Student: The target is septicolysin: MLLAEALAERAEAQNRLKKLTERLGAVARVQEGDTPEEDPQALLEEAEALFGTIEQLIRRINATNLNTAFDETRTLTDAIAQRDSALLKRRFYTQMADTSSTRQDRFSRNEIRYVSALNVAELRTKADQASKEYRLLDTRIQQLNWMTELQ

The starting binder is a nanobody, numbered sequentially rather than by an antibody scheme: QVQLVESGGGSVQAGGSLRLSCAASGNIDSVKIMGWFRQGPGKEREGVASIIRDDGRTYYTDSVKGRFTISQDNAKNTIYLQMNSLKPEDTAMYFCAGASGDYDSDYGTIKETYWGRGTQVTVSS

Structure prediction before any mutation:
């Protein structure tokens, strides 16, 4: 099984558990004298099997990420953290640039004039840099996920 | 659905060279990564090399770096594996593979892997 396939199976198993939780919740209580639409015990047993499946996938995925070289200095775990940080930076700088640009209209609809306290062009540049870093890391992470056997 | 057809396998002496080809057909626009895997006698399958179709970035497993080169011709929907300085340890069934999913648009998970039938490479000492 490839690491990429295991990630997809984990996501599918987690989604299936969410659906079972909703279904079990819908039949957990019935009026006295009524029969549930689905067998609650069967749904519970299916959910309990999924706990085992999800745990095994998580343990194997984490072990594989830790033991896979991304480059000469980084593991796949390190690269994932850097990718996620790049996404956080992109969101932050984009939001700050948008907020600062919106407040550049000093006189149209507001008796109180506002000016940007931040350099909007600099924020846009940092957002673009973070976006590029994210794409490069994510693409290479996905390539490695596909090329790596799950441990 | 995508069909993958390998060619170029065979037998060579250690130190020799081979070039594998893999032609893709069908819904190839969905394929974002193409590459080569191999399975040696009594071994688990391993990734060898891959290429991202959109930007040409390559990956190689450490045991083949400097000896193998993956390339693509997107006009022909074909990838190649140039294998130089072959060693007996490179003896394996070589499989072409293609990965499809929402990779470019949605940080997507690879949804499907398409596999060729494989081509045998045998390196004698």
């Amino acid at each position: 099984m490839l690491l990429a396939e295991a990630l997809a199976e984990r996501a599918e198993a987690q989604n299936r558990l969410k659906k079972l939780t909703e279904r079990l919740g819908a039949v957990a209580r019935v009026q006295e004298g009524d029969t549930p639409e689905e067998d609650p015990q069967a749904l519970l047993e299916e959910a309990e099997a999924l706990f085992g499946t999800i745990e095994q996938l998580i343990r194997r995925i984490n072990a594989t990420n830790l033991n896979t070289a991304f480059d000469e200095t980084r593991t796949l775990t390190d690269a994932i953290a850097q990718r996620d940080s790049a996404l956080l930076k992109r969101r932050f700088y984009t939001q700050m640039a948008d907020t600062s640009s919106t407040r550049q209209d000093r006189f149209s609809r507001n008796e109180i004039r506002y000016v940007s306290a931040l350099n909007v062009a600099e924020l846009r540049t940092k957002a673009d840099q973070a976006s590029k870093e994210y794409r490069l890391l994510d693409t290479r992470i996905q390539q490695l996920n596909w090329m790596t056997e799950l441990q | 659905q995508v069909q993958l057809v390998e060619s170029g396998g065979g037998s060579v002496q250690a130190g020799g060279s081979l070039r594998l080809s893999c032609a893709a057909s069908g819904n190839i626009d969905s394929v974002k990564i193409m590459g080569w895997f191999r399975q040696g006698p009594g071994k688990e399958r391993e990734g060898v090399a891959s290429i991202i179709r959109d930007d040409g970035r390559t990956y190689y497993t450490d045991s083949v770096k400097g000896r193998f080169t993956i390339s693509q011709d997107n006009a022909k929907n074909t990838i190649y594996l140039q294998m130089n300085s072959l060693k007996p340890e490179d003896t394996a069934m070589y499989f072409c593979a293609g990965a499809s999913g929402d990779y470019d648009s949605d940080y997507g998970t690879i949804k499907e892997t398409y596999w060729g039938r494989g081509t045998q490479v045998t390196v004698s000492s």

Where do they meet?

Tutor: On a mostly helical surface. The binder's Ile33, Phe37, Ser50 and several CDR3 residues gather around target Trp146, while CDR2 covers target Gln143 and Met147. Every structure and every effect on binding here is a computational prediction, not a measurement.

Student: With aspartate in place of Tyr103, does the binder attach better?

Tutor: No, it is predicted to attach about as before. Neither side chain keeps a lasting contact with the target from this CDR3 position, which may explain the indifference. The starting design remains the incumbent.

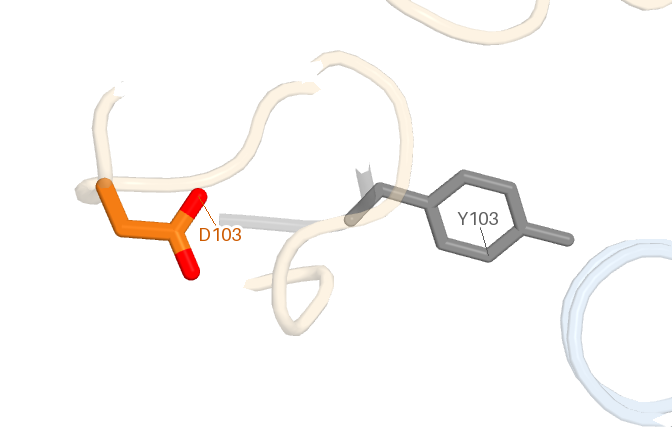
Aspartate (orange) in place of Tyr103 (gray), with the old binder overlaid on the new pose; target residues, blue in other close-ups, are too distant to draw. Dashes in these pictures mark polar contacts in a single prediction; the text follows the consensus of the predictions, so the two can differ.

Student: Does valine in place of Ser50 reduce the binder's hold?

Tutor: Yes, the predicted hold is greatly reduced. This CDR2 serine hydrogen-bonds to target Gln143 and lies against target Trp146 and Met147. The valine design cannot be placed reliably; plausibly, a branched side chain without a hydroxyl both crowds the spot and forfeits the bond.

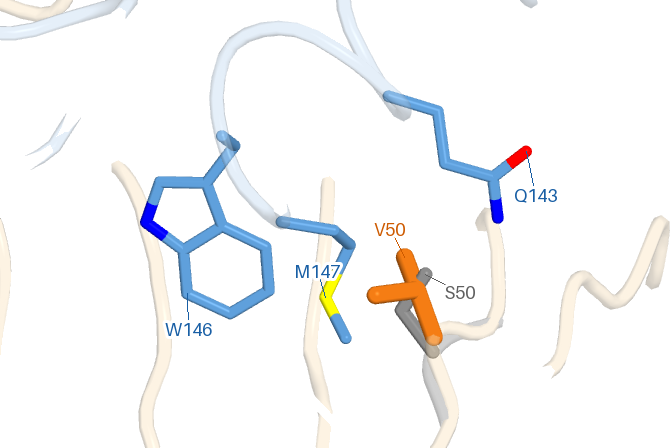
Valine in place of Ser50, overlaid on the earlier pose, with target Gln143, Trp146 and Met147.

Student: Does the design with serine in place of Thr113 bind more tightly than the incumbent?

Tutor: Yes, more tightly by prediction, and it becomes the incumbent. The CDR3 threonine hydrogen-bonds to target Trp146 and rests against it; serine only grazes it. The binder shifts, bringing its Ile33 against target Gln142, while its Arg45 loses a salt bridge to target Glu149 and its Glu44 approaches that like charge. Removing a methyl may let it settle differently, but these contacts don't clearly explain the gain.

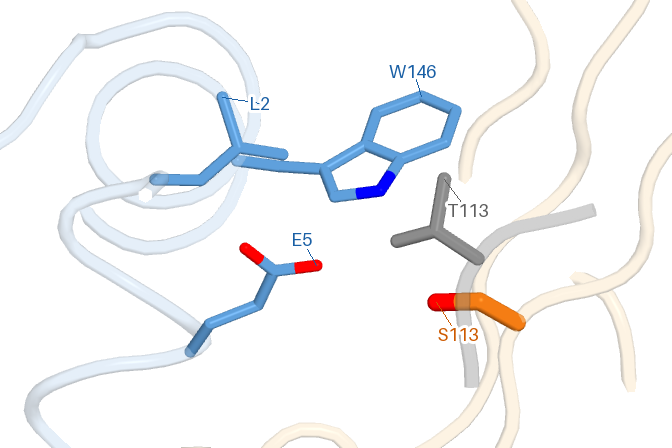
Serine in place of Thr113, with target Leu2, Glu5 and Trp146.

Student: If the binder carries valine in place of Asp104, does binding get stronger?

Tutor: No, it is expected to weaken. The CDR3 aspartate has no stable target contact, and valine only brushes target Gln142. Binder Arg45 regains its salt bridge, but binder Arg57 loses a backbone hydrogen bond to target Gln143, and binder Ile33 leaves target Gln142. The cost may therefore be indirect.

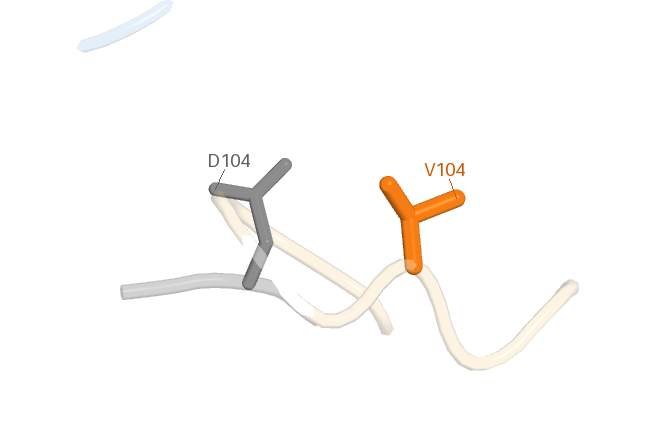
Valine in place of Asp104, with the old binder overlaid on the new pose.

Student: Is the interaction reinforced by aspartate in place of Lys32?

Tutor: No, the prediction leaves it as is, so lysine stays. This CDR1 lysine leans on target Thr139, whereas aspartate finds no regular partner. New contacts, from binder Gly108 to target Asn145 and binder Ile110 to target Trp146, may compensate.

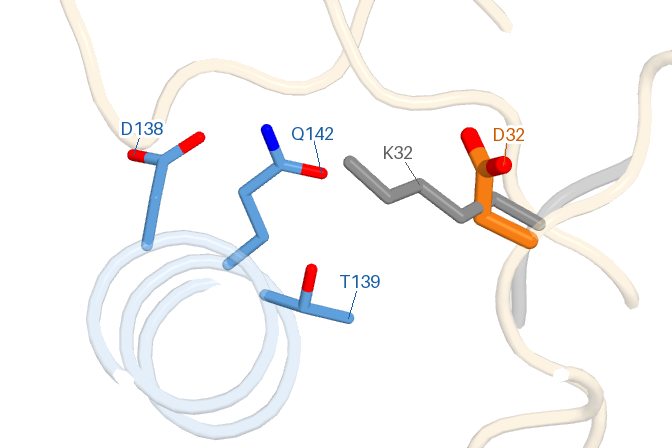
Aspartate in place of Lys32, with target Asp138, Thr139 and Gln142.

Student: Which direction does binding move with glutamine in place of Tyr103?

Tutor: Nowhere; predicted binding stays flat. In the incumbent, the tyrosine skims target Tyr134 and Asp138, and glutamine skims only the former. As with aspartate, there seems little to lose.

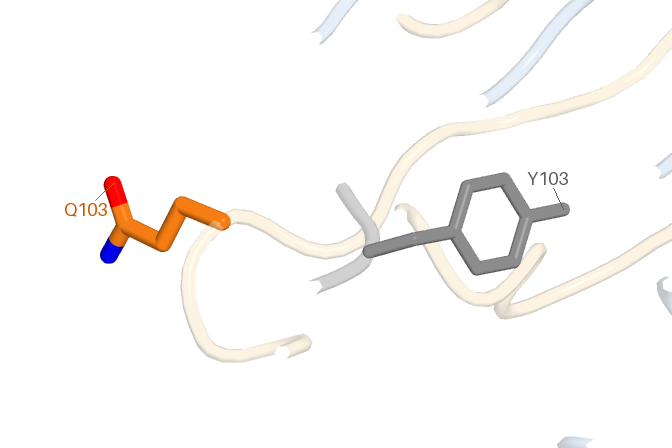
Glutamine in place of Tyr103, with the old binder overlaid on the new pose.

Student: Does the binder attach better with aspartate in place of Thr58?

Tutor: No, modelled attachment is about as before. Either residue hydrogen-bonds to target Arg140 through the CDR2 backbone, and the added negative charge brings no evident benefit.

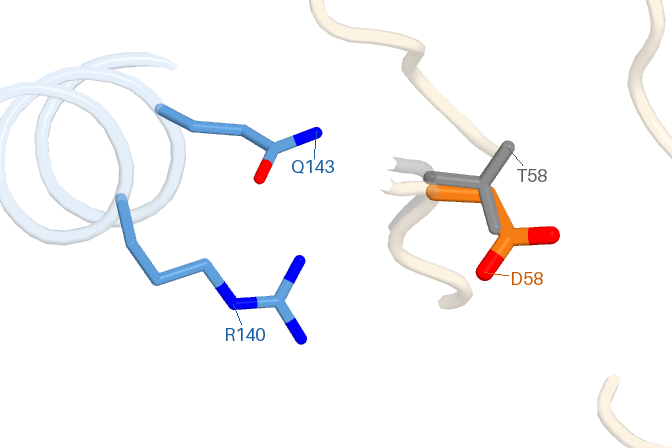
Aspartate in place of Thr58, with target Arg140 and Gln143.

Student: Does serine in place of Tyr59 loosen the hold?

Tutor: Yes, the computed hold is reduced. The CDR2 tyrosine spreads over target Gln143, Leu144 and Met147, while serine reaches only the glutamine. Uncovering the hydrophobic leucine and methionine is the likely cost.

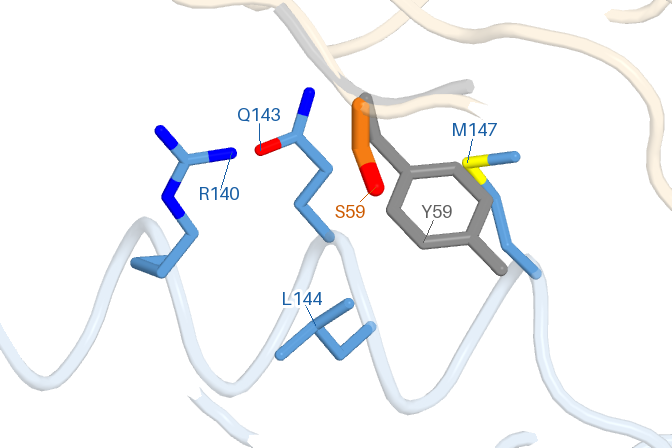
Serine in place of Tyr59, with target Arg140, Gln143, Leu144 and Met147.

Student: Does the design with phenylalanine in place of Tyr59 bind more tightly than the incumbent?

Tutor: No, it is predicted to bind about as tightly, so tyrosine stays. Phenylalanine covers the same target residues. Together with the serine result, this suggests that the ring matters and its hydroxyl is dispensable.

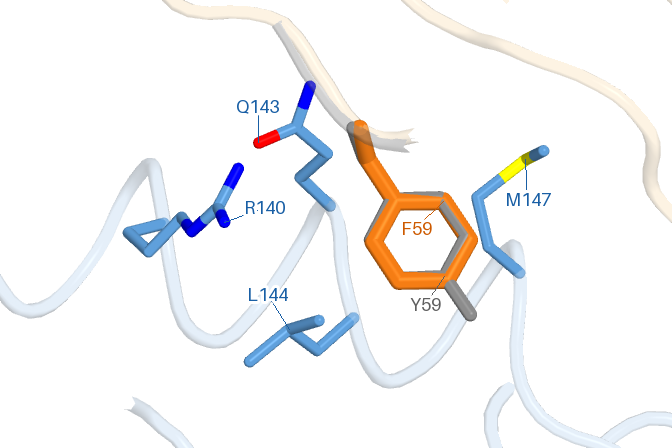
Phenylalanine in place of Tyr59, with target Arg140, Gln143, Leu144 and Met147.

Student: If the binder carries leucine in place of Gly101, does binding strengthen?

Tutor: Yes, it is predicted to strengthen, and this design, which keeps Ser113, becomes the incumbent. Glycine hardly reaches target Gln142, whereas leucine extends from CDR3 to rest on target Thr139 and Gln142. Even polar residues offer carbon surfaces, and leucine probably fills space beside them. Meanwhile, binder Ile110 gains contact with target Trp146, and binder Ile33 gives up target Gln142.

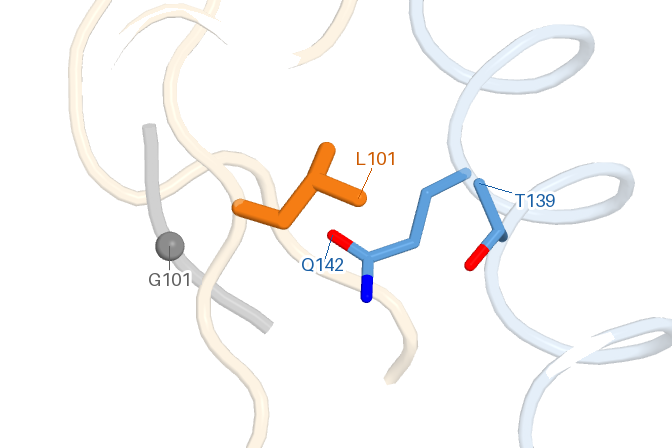
Leucine in place of Gly101, with target Thr139 and Gln142.

Student: Is leucine in place of Tyr107 likely to reinforce the interaction?

Tutor: No, the modelled interaction is much the same. The CDR3 tyrosine sits against target Ala11; leucine lightly touches target Leu7 and Arg10. Binder Ile110 picks up target Ala4, perhaps evening the trade.

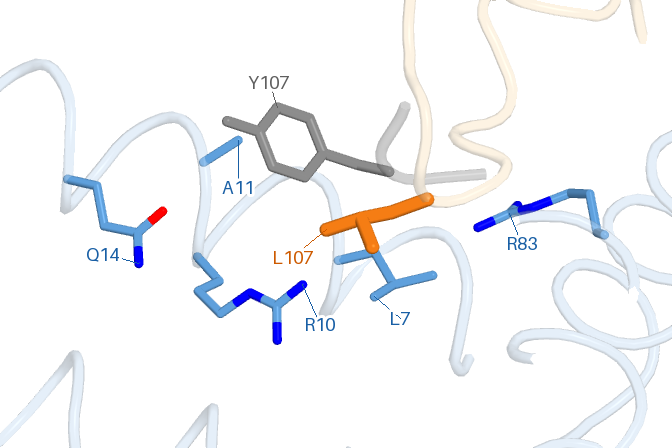
Leucine in place of Tyr107, with target residues including Leu7, Arg10 and Ala11.

Student: Which way does binding move with isoleucine in place of Thr58?

Tutor: Computed binding stays level. The backbone hydrogen bond to target Arg140 persists again, which probably explains why polar, charged and hydrophobic side chains fare alike here.

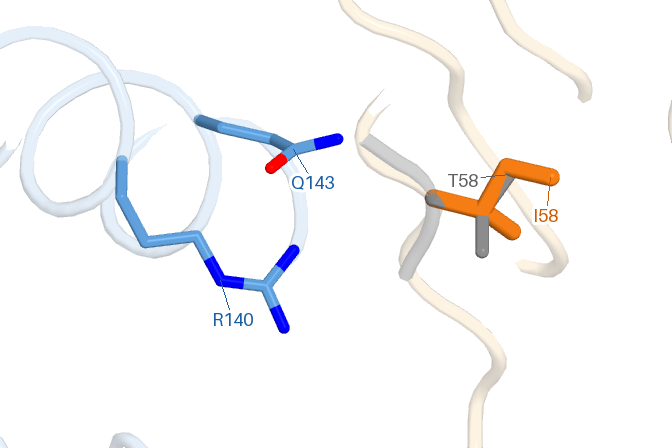
Isoleucine in place of Thr58, with target Arg140 and Gln143.

Student: With alanine in place of Ile33, does the binder attach better?

Tutor: No, it is expected to attach less well. The CDR1 isoleucine spans target Gln143 and Trp146, but alanine keeps only the tryptophan. Binder Ser113 also loses the hydrogen bond it makes to that tryptophan in the incumbent, and binder Ile110 leaves target Gln142. The smaller side chain seems to underfill the interface.

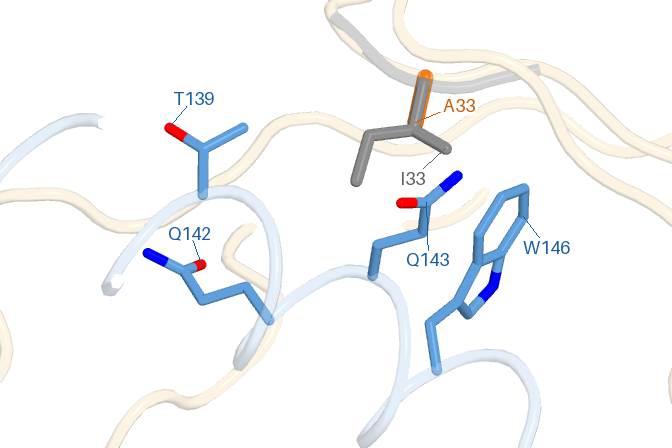
Alanine in place of Ile33, with target Thr139, Gln142, Gln143 and Trp146.

Student: Does lysine in place of Ile33 reduce the hold?

Tutor: Yes, the predicted hold falls sharply. No trustworthy arrangement emerges, so lysine's contacts are unknown. Burying a charge where isoleucine meets target Gln143 and Trp146 is probably costlier than leaving a gap with alanine.

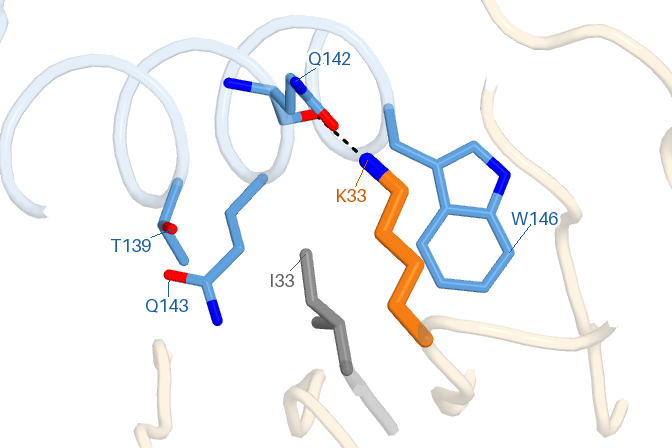
Lysine in place of Ile33, with target Thr139, Gln142, Gln143 and Trp146.

Student: Does the design with serine in place of Tyr107 bind more tightly than the incumbent?

Tutor: No, about as tightly in the prediction, so tyrosine stays. Contact with target Ala11 gives way to a backbone hydrogen bond to target Tyr134. As with leucine, the ring appears replaceable.

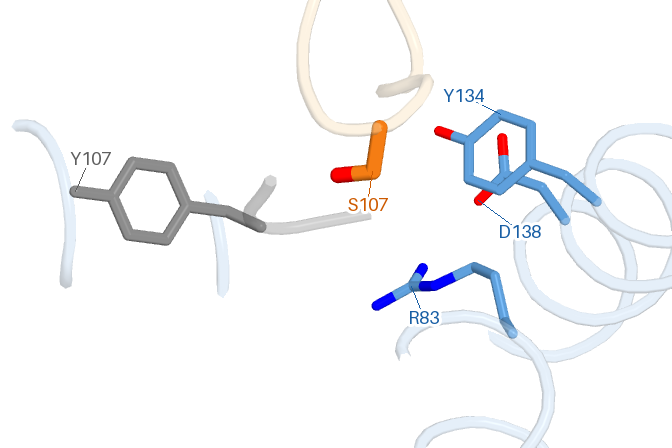
Serine in place of Tyr107, with the old binder overlaid on the new pose, beside target Arg83, Tyr134 and Asp138.

Student: If the binder carries serine in place of Ile52, does binding get stronger?

Tutor: No, it is predicted to weaken greatly. This CDR2 isoleucine nestles against target Thr139 and Gln143, and the serine design has no dependable placement. A small polar residue presumably cannot supply the same packing.

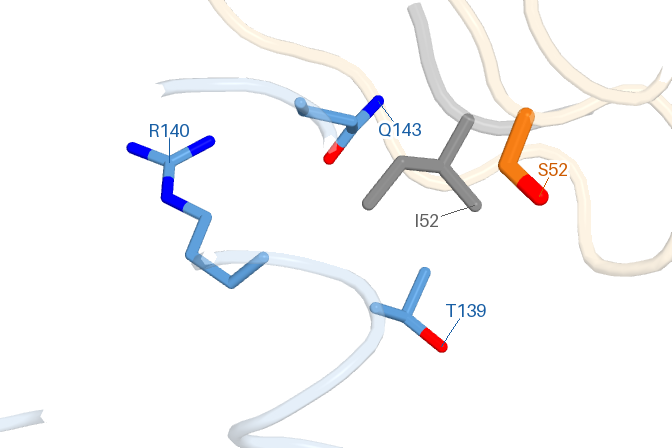
Serine in place of Ile52, with target Thr139, Arg140 and Gln143.

Student: Which design is best overall?

Tutor: The one with serine in place of Thr113 and leucine in place of Gly101. Its predicted binding is far better than the starting design's, with moderate confidence in the modelled interface.

Its sequence is: QVQLVESGGGSVQAGGSLRLSCAASGNIDSVKIMGWFRQGPGKEREGVASIIRDDGRTYYTDSVKGRFTISQDNAKNTIYLQMNSLKPEDTAMYFCAGASLDYDSDYGTIKESYWGRGTQVTVSS

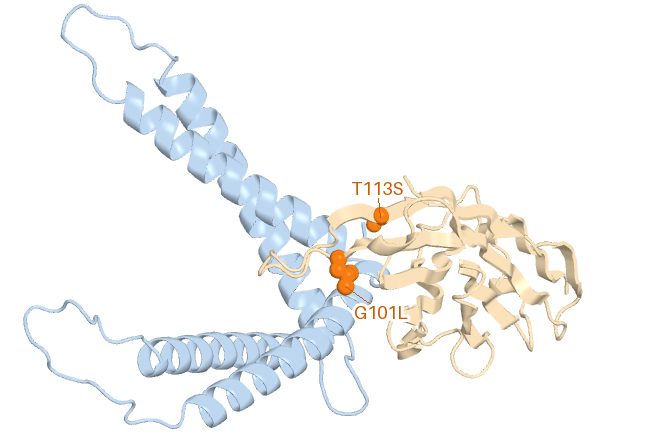
The final complex, with the target pale blue, the binder pale orange and the side chains that differ from the start as orange spheres.

Student: What does this target want from a binder?

Tutor: The predictions favor close packing along the target helix bearing Thr139, Gln142, Gln143, Trp146 and Met147. On the binder, that means hydrophobic bulk at Ile33 and Ile52, a small hydrogen-bonding residue at Ser50, and an aromatic ring at position 59. They also favor leucine over glycine at 101 and, for less clear reasons, serine over threonine at 113. Binder Phe37, Ala97 and Ala99 flank target Trp146 too, though no edit tests them.

Binder positions 32, 58, 103 and 107 tolerate the replacements tried, without predicted gain. The predictions argue against shrinking binder Ile33, Ile52 or Tyr59, putting lysine at 33, or putting valine at 50 or 104.